Interviewer: The starting design is a nanobody against a bacterial UPF0033 domain-containing protein.

Target: MTADATVDARGTLCPVPIIWAAEKMRSLQPGEVLEVLATDVAVLEDLPAWCSATGHAFLGFETELPVYRGYARHRP

Nanobody: QVQLQESGGGLVQAGGSLRLSCVASGRSVSDLLIVWFRQAPGKERKFVAAITDSGTYYAESVKGRFTISRDNAKNTVHLQMNSLKPEDTAVYYCHSGDYDTSDNYWGKGTQVTVSS

With each chain numbered sequentially, how does it sit?

Designer: Every structure and outcome here is computed, with nothing measured at the bench. The binder's Leu33, Val35, Phe37, Phe47 and Tyr57 cover a hydrophobic patch formed by the target's Leu13, Pro15, Val16, Ile19 and Trp20. CDR2 hydrogen-bonds to target Glu23, while CDR3 reaches target Asp8, Arg10 and Lys24. Each candidate edits the incumbent, meaning the best binder so far, and is compared with it.

Interviewer: Consider Ser102 to Arg, in CDR3, where serine makes a backbone hydrogen bond with target Asp8. Does it raise, lower or preserve binding?

Designer: It lowers predicted binding sharply, leaving no reliable pose. Arginine could pair with target Asp8 or repel target Arg10, so the contacts alone don't explain the loss.

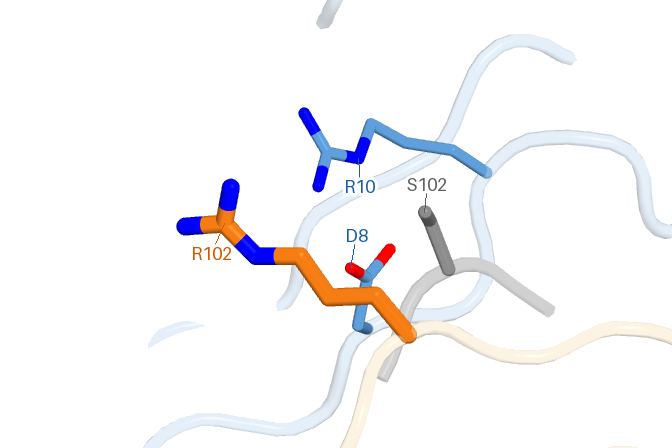
Ser102 to Arg beside target Asp8 and Arg10, with the old side chain gray, the new one orange and target residues blue. Dashes in these pictures mark polar contacts in a single prediction; the text follows the consensus of the predictions, so the two can differ.

Interviewer: Tyr99 in CDR3 lies against target Val7, Trp20 and Lys24, with a backbone hydrogen bond to Asp8. Would Tyr99 to Trp mature affinity?

Designer: No, predicted affinity stays about flat, and the incumbent stands. Tryptophan keeps those contacts and adds target Glu23, but binder Asp100 loses its salt bridge to target Lys24. The changes may cancel.

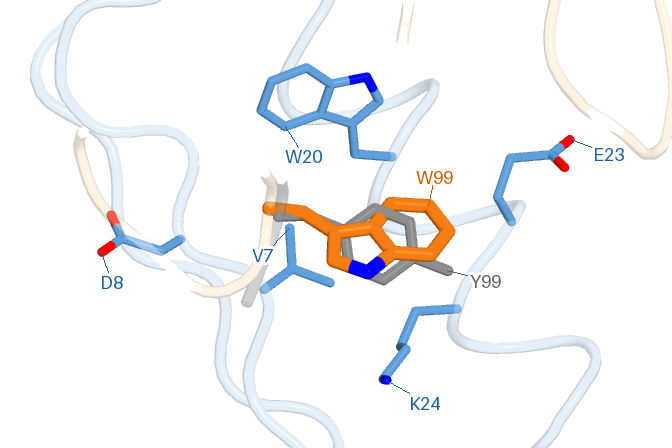
Tyr99 to Trp with target Val7, Asp8, Trp20, Glu23 and Lys24.

Interviewer: Ser54 in CDR2 hydrogen-bonds to target Glu23 and touches Arg26. Does Ser54 to Glu improve, impair or maintain binding?

Designer: The prediction is that it impairs binding. The pose becomes uncertain, but replacing a hydrogen-bond donor with a negative charge beside target Glu23 plausibly causes repulsion.

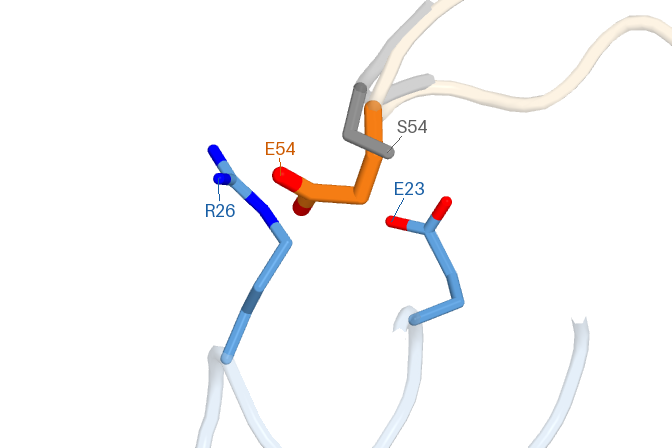
Ser54 to Glu, overlaid on the earlier pose, with target Glu23 and Arg26.

Interviewer: Take Thr52 to Met, Gly97 to Leu and Asp100 to Ser. Thr52 hydrogen-bonds to target Glu23, Gly97 grazes Trp20, and Asp100 pairs with Lys24. Which way does binding move?

Designer: Steeply downward in the prediction, with no dependable placement. Losing the hydroxyl and the salt bridge could hurt, as could leucine's bulk, but their effects can't be separated.

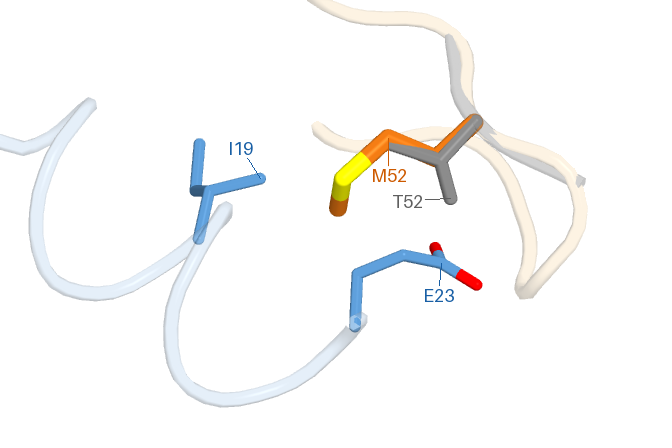
Thr52 to Met, overlaid on the earlier pose, with target Ile19 and Glu23.

Interviewer: Rank Thr52 to Asn, Ser54 to Arg and Asp98 to Thr against the incumbent. Thr52 and Ser54 bond to target Glu23, and Asp98 brushes Asp8.

Designer: The incumbent is predicted to bind more strongly, and the candidate's pose is unresolved. Target Glu23 may prefer compact hydroxyl partners, though no edit is isolated.

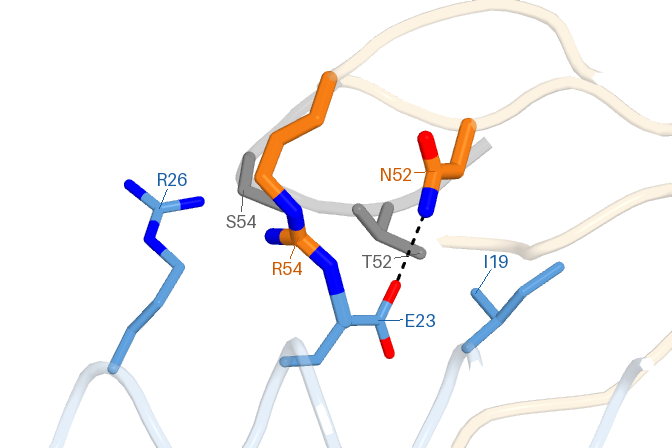
Ser54 to Arg and Thr52 to Asn with target Ile19, Glu23 and Arg26.

Interviewer: What do Leu33 to Pro, Gly97 to Asp and Ser102 to Gly do to the interaction? Leu33 in CDR1 rests on target Trp20, Gly97 skims it, and Ser102 bonds to Asp8.

Designer: They loosen the modelled interaction greatly, and no clear pose emerges. Proline may distort the backbone, while aspartate would bring charge to a hydrophobic surface.

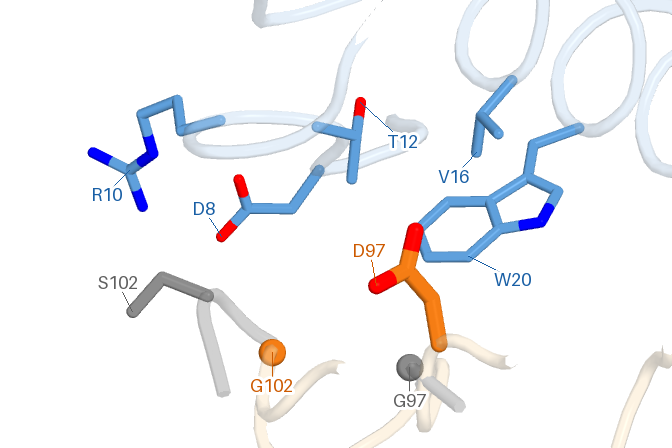
Gly97 to Asp and Ser102 to Gly with target Asp8, Arg10, Thr12, Val16 and Trp20.

Interviewer: Consider Val35 to Trp, His95 to Leu and Thr101 to Asn. Val35 contacts target Val16, His95 grazes Thr12 and Trp20, and Thr101 brushes Asp8. Is binding raised, lowered or preserved?

Designer: It is predicted to be much lower, with the placement in doubt. Tryptophan might crowd target Val16, but the other edits could also be responsible.

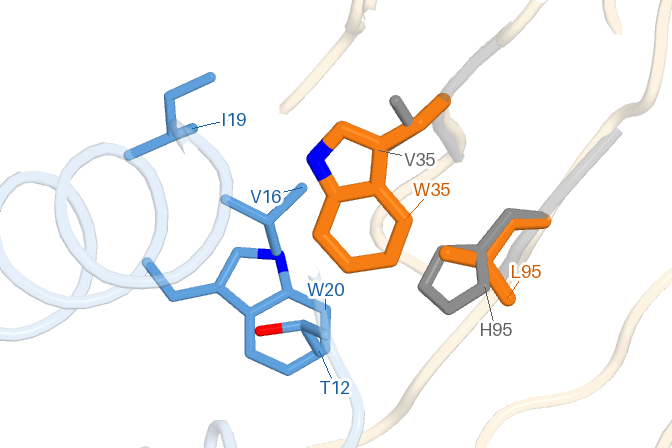
Val35 to Trp and His95 to Leu, overlaid on the earlier pose, with target Thr12, Val16, Ile19 and Trp20.

Interviewer: Would Ser54 to Thr, Gly97 to Val and Ser102 to Arg mature affinity? The old residues meet target Glu23 and Arg26, Trp20, and Asp8, respectively.

Designer: Yes, predicted affinity rises, and this becomes the incumbent. Thr54 keeps the bond to target Glu23, and Val97 settles against Trp20. Arg102 lies along target Asp8, Ala9 and Arg10, forming a salt bridge with Asp8 and a hydrogen bond to Arg10's backbone despite the nearby like charge. Binder Tyr57 gains a hydrogen bond to target Glu23, and Leu33 takes over contact with target Val16 from Val35 and Phe37.

Since Arg102 alone fares badly, its value seems to depend on its companions. Valine may help seat the loop, but no edit earns sole credit.

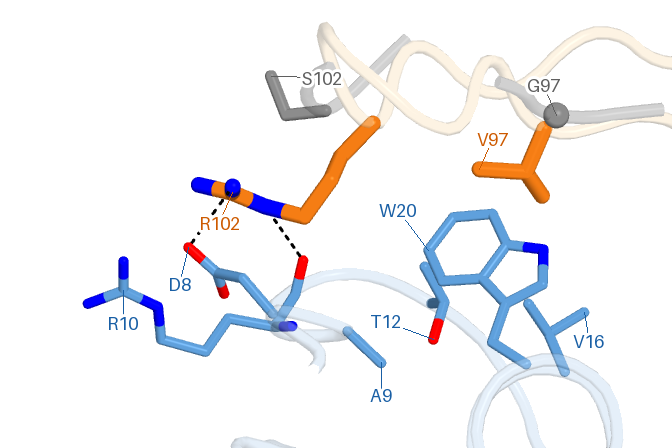
Ser102 to Arg and Gly97 to Val, with the old binder overlaid on the new pose, beside target Asp8, Arg10 and Trp20.

Interviewer: Arg102 now pairs with target Asp8 and bonds to Arg10's backbone. Estimate the effect of Arg102 to Trp.

Designer: It is expected to impair binding severely, with no trustworthy pose. Tryptophan cannot form the salt bridge, and its rigid ring probably fits this polar edge poorly.

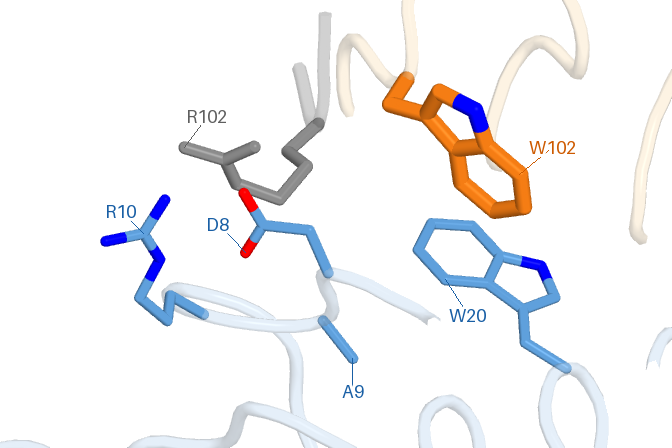
Arg102 to Trp, overlaid on the earlier pose, with target Asp8, Ala9, Arg10 and Trp20.

Interviewer: Which way does binding go with Leu33 to Pro, Tyr57 to Asn and Tyr99 to Phe? Leu33 covers target Val16, Ile19 and Trp20, Tyr57 meets Ile19 and Glu23, and Tyr99 touches Trp20.

Designer: Far downward, as computed, and the pose is unsettled. Shrinking positions 33 and 57 may uncover target Ile19. Phenylalanine's contribution is unknown.

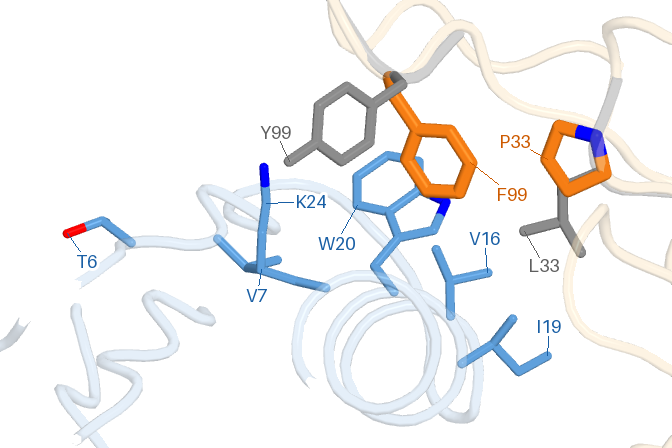
Tyr99 to Phe and Leu33 to Pro, overlaid on the earlier pose, with target Val16, Ile19, Trp20 and Lys24.

Interviewer: Rank Tyr57 to Met, Tyr99 to Trp and Asn104 to Tyr against the incumbent. The tyrosines hold those same contacts, and Asn104 in CDR3 now bonds to target Gly11's backbone.

Designer: The incumbent is far stronger in the prediction, and the candidate has no firm pose. Trp99 is tolerated in the starting design, so suspicion leans toward disrupted hydrogen bonds at 57 and 104, although the background differs.

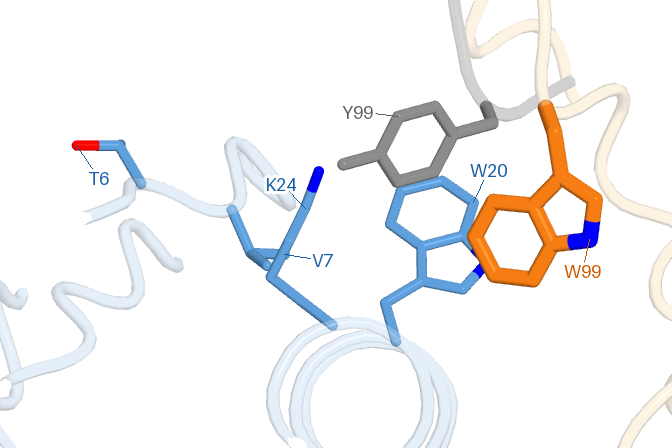
Tyr99 to Trp, overlaid on the earlier pose, with target Thr6, Val7, Trp20 and Lys24.

Interviewer: What do Val35 to Phe, Gly55 to Pro and Val97 to Ile do? Val35 and Gly55 lightly touch target Val16 and Glu23, respectively, and Val97 sits against Trp20.

Designer: They loosen predicted binding drastically, leaving the arrangement uncertain. Added bulk could crowd the interface, and proline could strain CDR2.

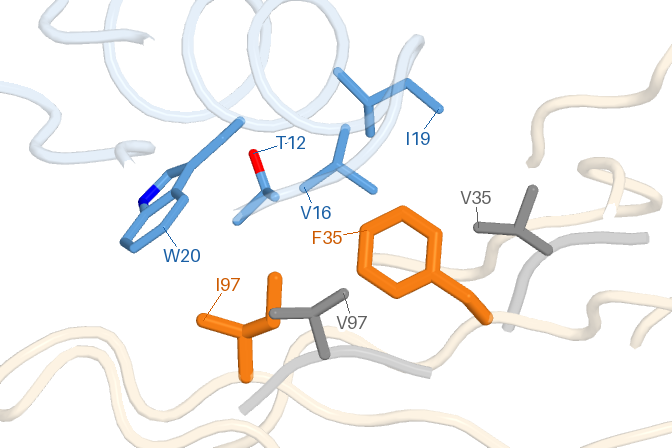
Val97 to Ile and Val35 to Phe with target Thr12, Val16, Ile19 and Trp20.

Interviewer: Consider Tyr57 to Asn alone. Its ring rests on target Ile19 and its hydroxyl reaches Glu23. Does binding rise, fall or hold?

Designer: Predicted binding falls heavily, without a credible pose. Asparagine is probably too short and polar to do both jobs.

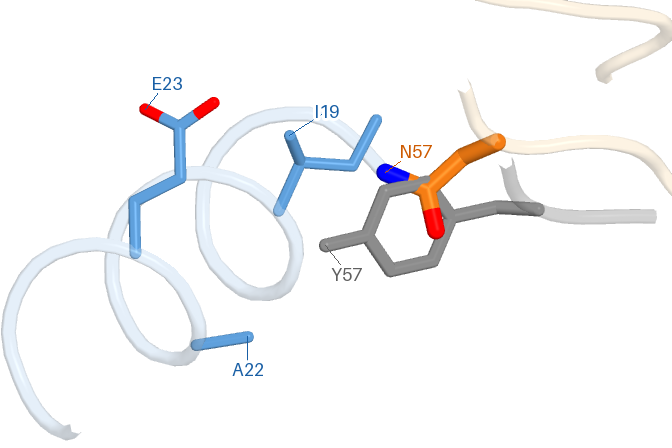
Tyr57 to Asn with target Ile19, Ala22 and Glu23.

Interviewer: Would Thr54 to Tyr, Tyr57 to Met and Asn104 to Tyr mature affinity? Thr54 and Tyr57 bond to target Glu23, and Asn104 to Gly11.

Designer: No, computed affinity erodes badly, and the binder can't be placed with confidence. Every edit replaces a hydrogen-bonding side chain, so the damage may be shared.

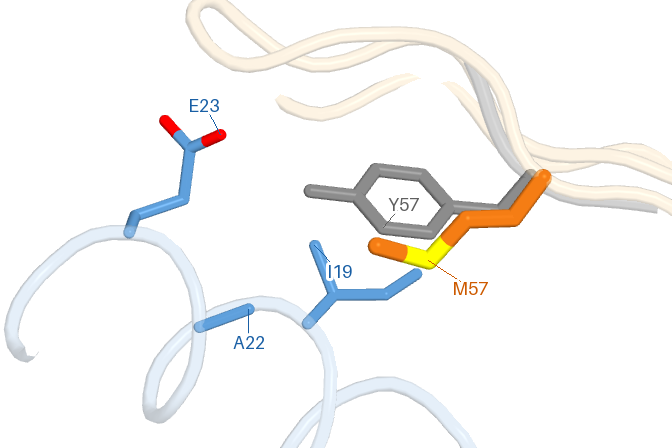
Tyr57 to Met, overlaid on the earlier pose, with target Ile19, Ala22 and Glu23.

Interviewer: Estimate the effect of Asn104 to Pro, at that bond to target Gly11's backbone.

Designer: Binding is predicted to be greatly impaired, with an indefinite pose. Proline has no hydrogen-bond donor and may also bend CDR3.

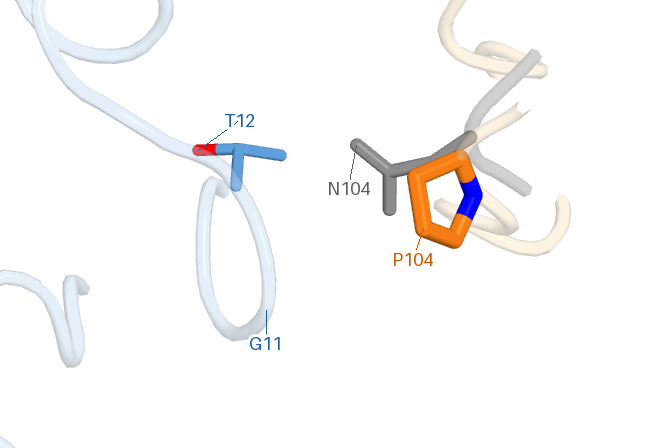
Asn104 to Pro with target Gly11 and Thr12.

Interviewer: Leu33 spans target Val16, Ile19 and Trp20. Which direction does binding take with Leu33 to Pro alone?

Designer: Sharply downward in the model, with no convincing pose. Proline likely loses both reach and backbone geometry, which could suffice to explain the earlier combinations containing it.

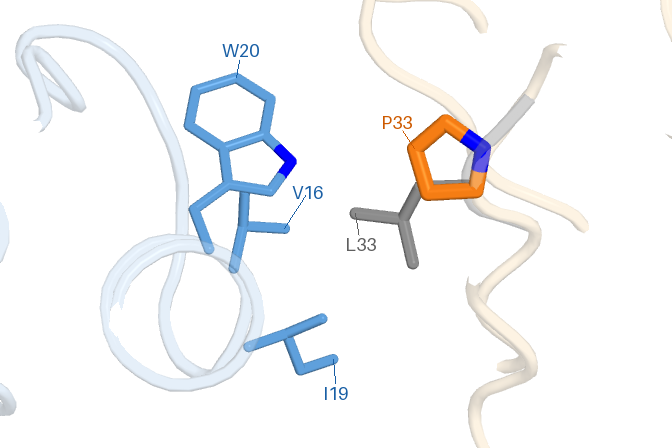
Leu33 to Pro, overlaid on the earlier pose, with target Val16, Ile19 and Trp20.

Interviewer: Rank Val97 to Ile alone against the incumbent, whose valine lies against target Trp20.

Designer: The incumbent is predicted to bind far more strongly, and the candidate's placement is doubtful. Isoleucine adds just one carbon, suggesting a very tight space, though the contacts don't establish that.

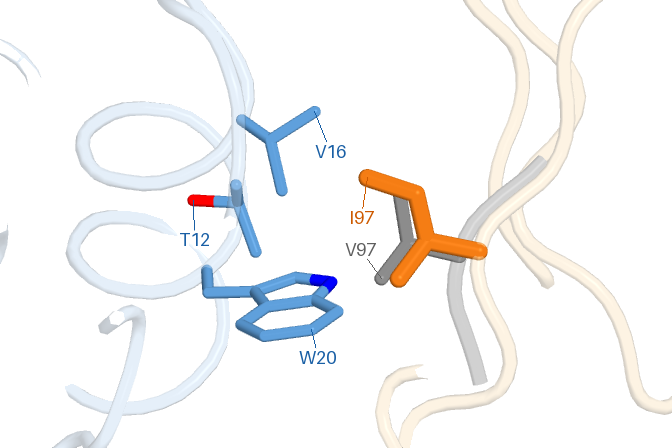
Val97 to Ile with target Thr12, Val16 and Trp20.

Interviewer: What does Leu33 to Met do to the interaction, where leucine covers target Val16, Ile19 and Trp20?

Designer: It tightens the predicted interaction greatly and becomes the incumbent. Methionine touches the same residues, while binder Tyr57 now also presses against target Glu23. A flexible, unbranched chain may fit the patch better, but the contacts alone don't explain so large a gain.

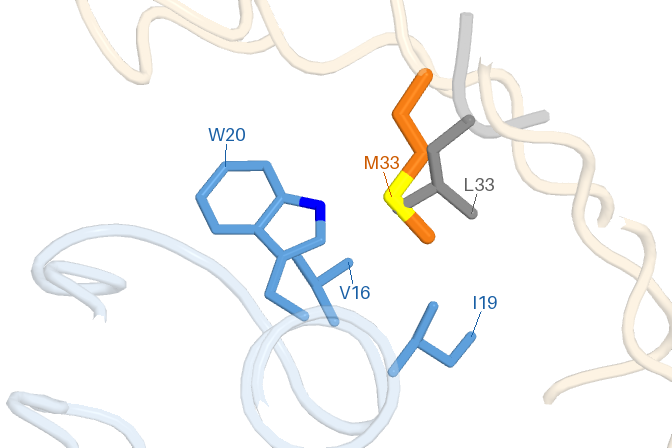
Leu33 to Met with target Val16, Ile19 and Trp20.

Interviewer: Which design is best overall?

Designer: That one, carrying Leu33 to Met, Ser54 to Thr, Gly97 to Val and Ser102 to Arg. It is predicted to bind far better than the start, with a confidently modelled interface.

Final sequence: QVQLQESGGGLVQAGGSLRLSCVASGRSVSDLMIVWFRQAPGKERKFVAAITDTGTYYAESVKGRFTISRDNAKNTVHLQMNSLKPEDTAVYYCHSVDYDTRDNYWGKGTQVTVSS

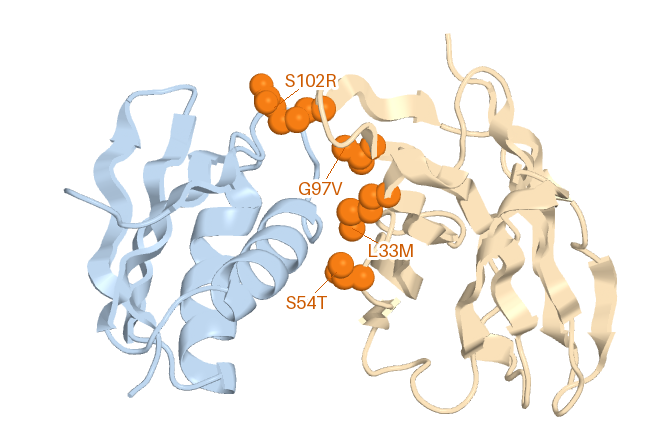
The whole final complex, with the target pale blue, the binder pale orange and side chains that differ from the start as orange spheres.

Interviewer: What does this target want from a binder?

Designer: The predictions favor closely fitted hydrophobic cover for target Val16, Ile19 and Trp20: flexible methionine at binder position 33, compact valine at 97 and an aromatic ring at 99. Framework Phe37 and Phe47 cover target Pro15, and Trp106 covers Leu13.

Target Glu23 is best served by hydroxyls from binder Thr52, Thr54 and Tyr57, whose ring also covers target Ile19. At the target's polar edge, binder Asn104 bonds to Gly11's backbone and Arg102 pairs with Asp8, although that arginine is favored only alongside the edits at 54 and 97.

The predictions argue against proline at 33 or 104, glutamate at 54, asparagine at 57, tryptophan at 102 and anything larger than valine at 97. Large rings at 35 also look unfavorable, though they appear only in combination with other edits.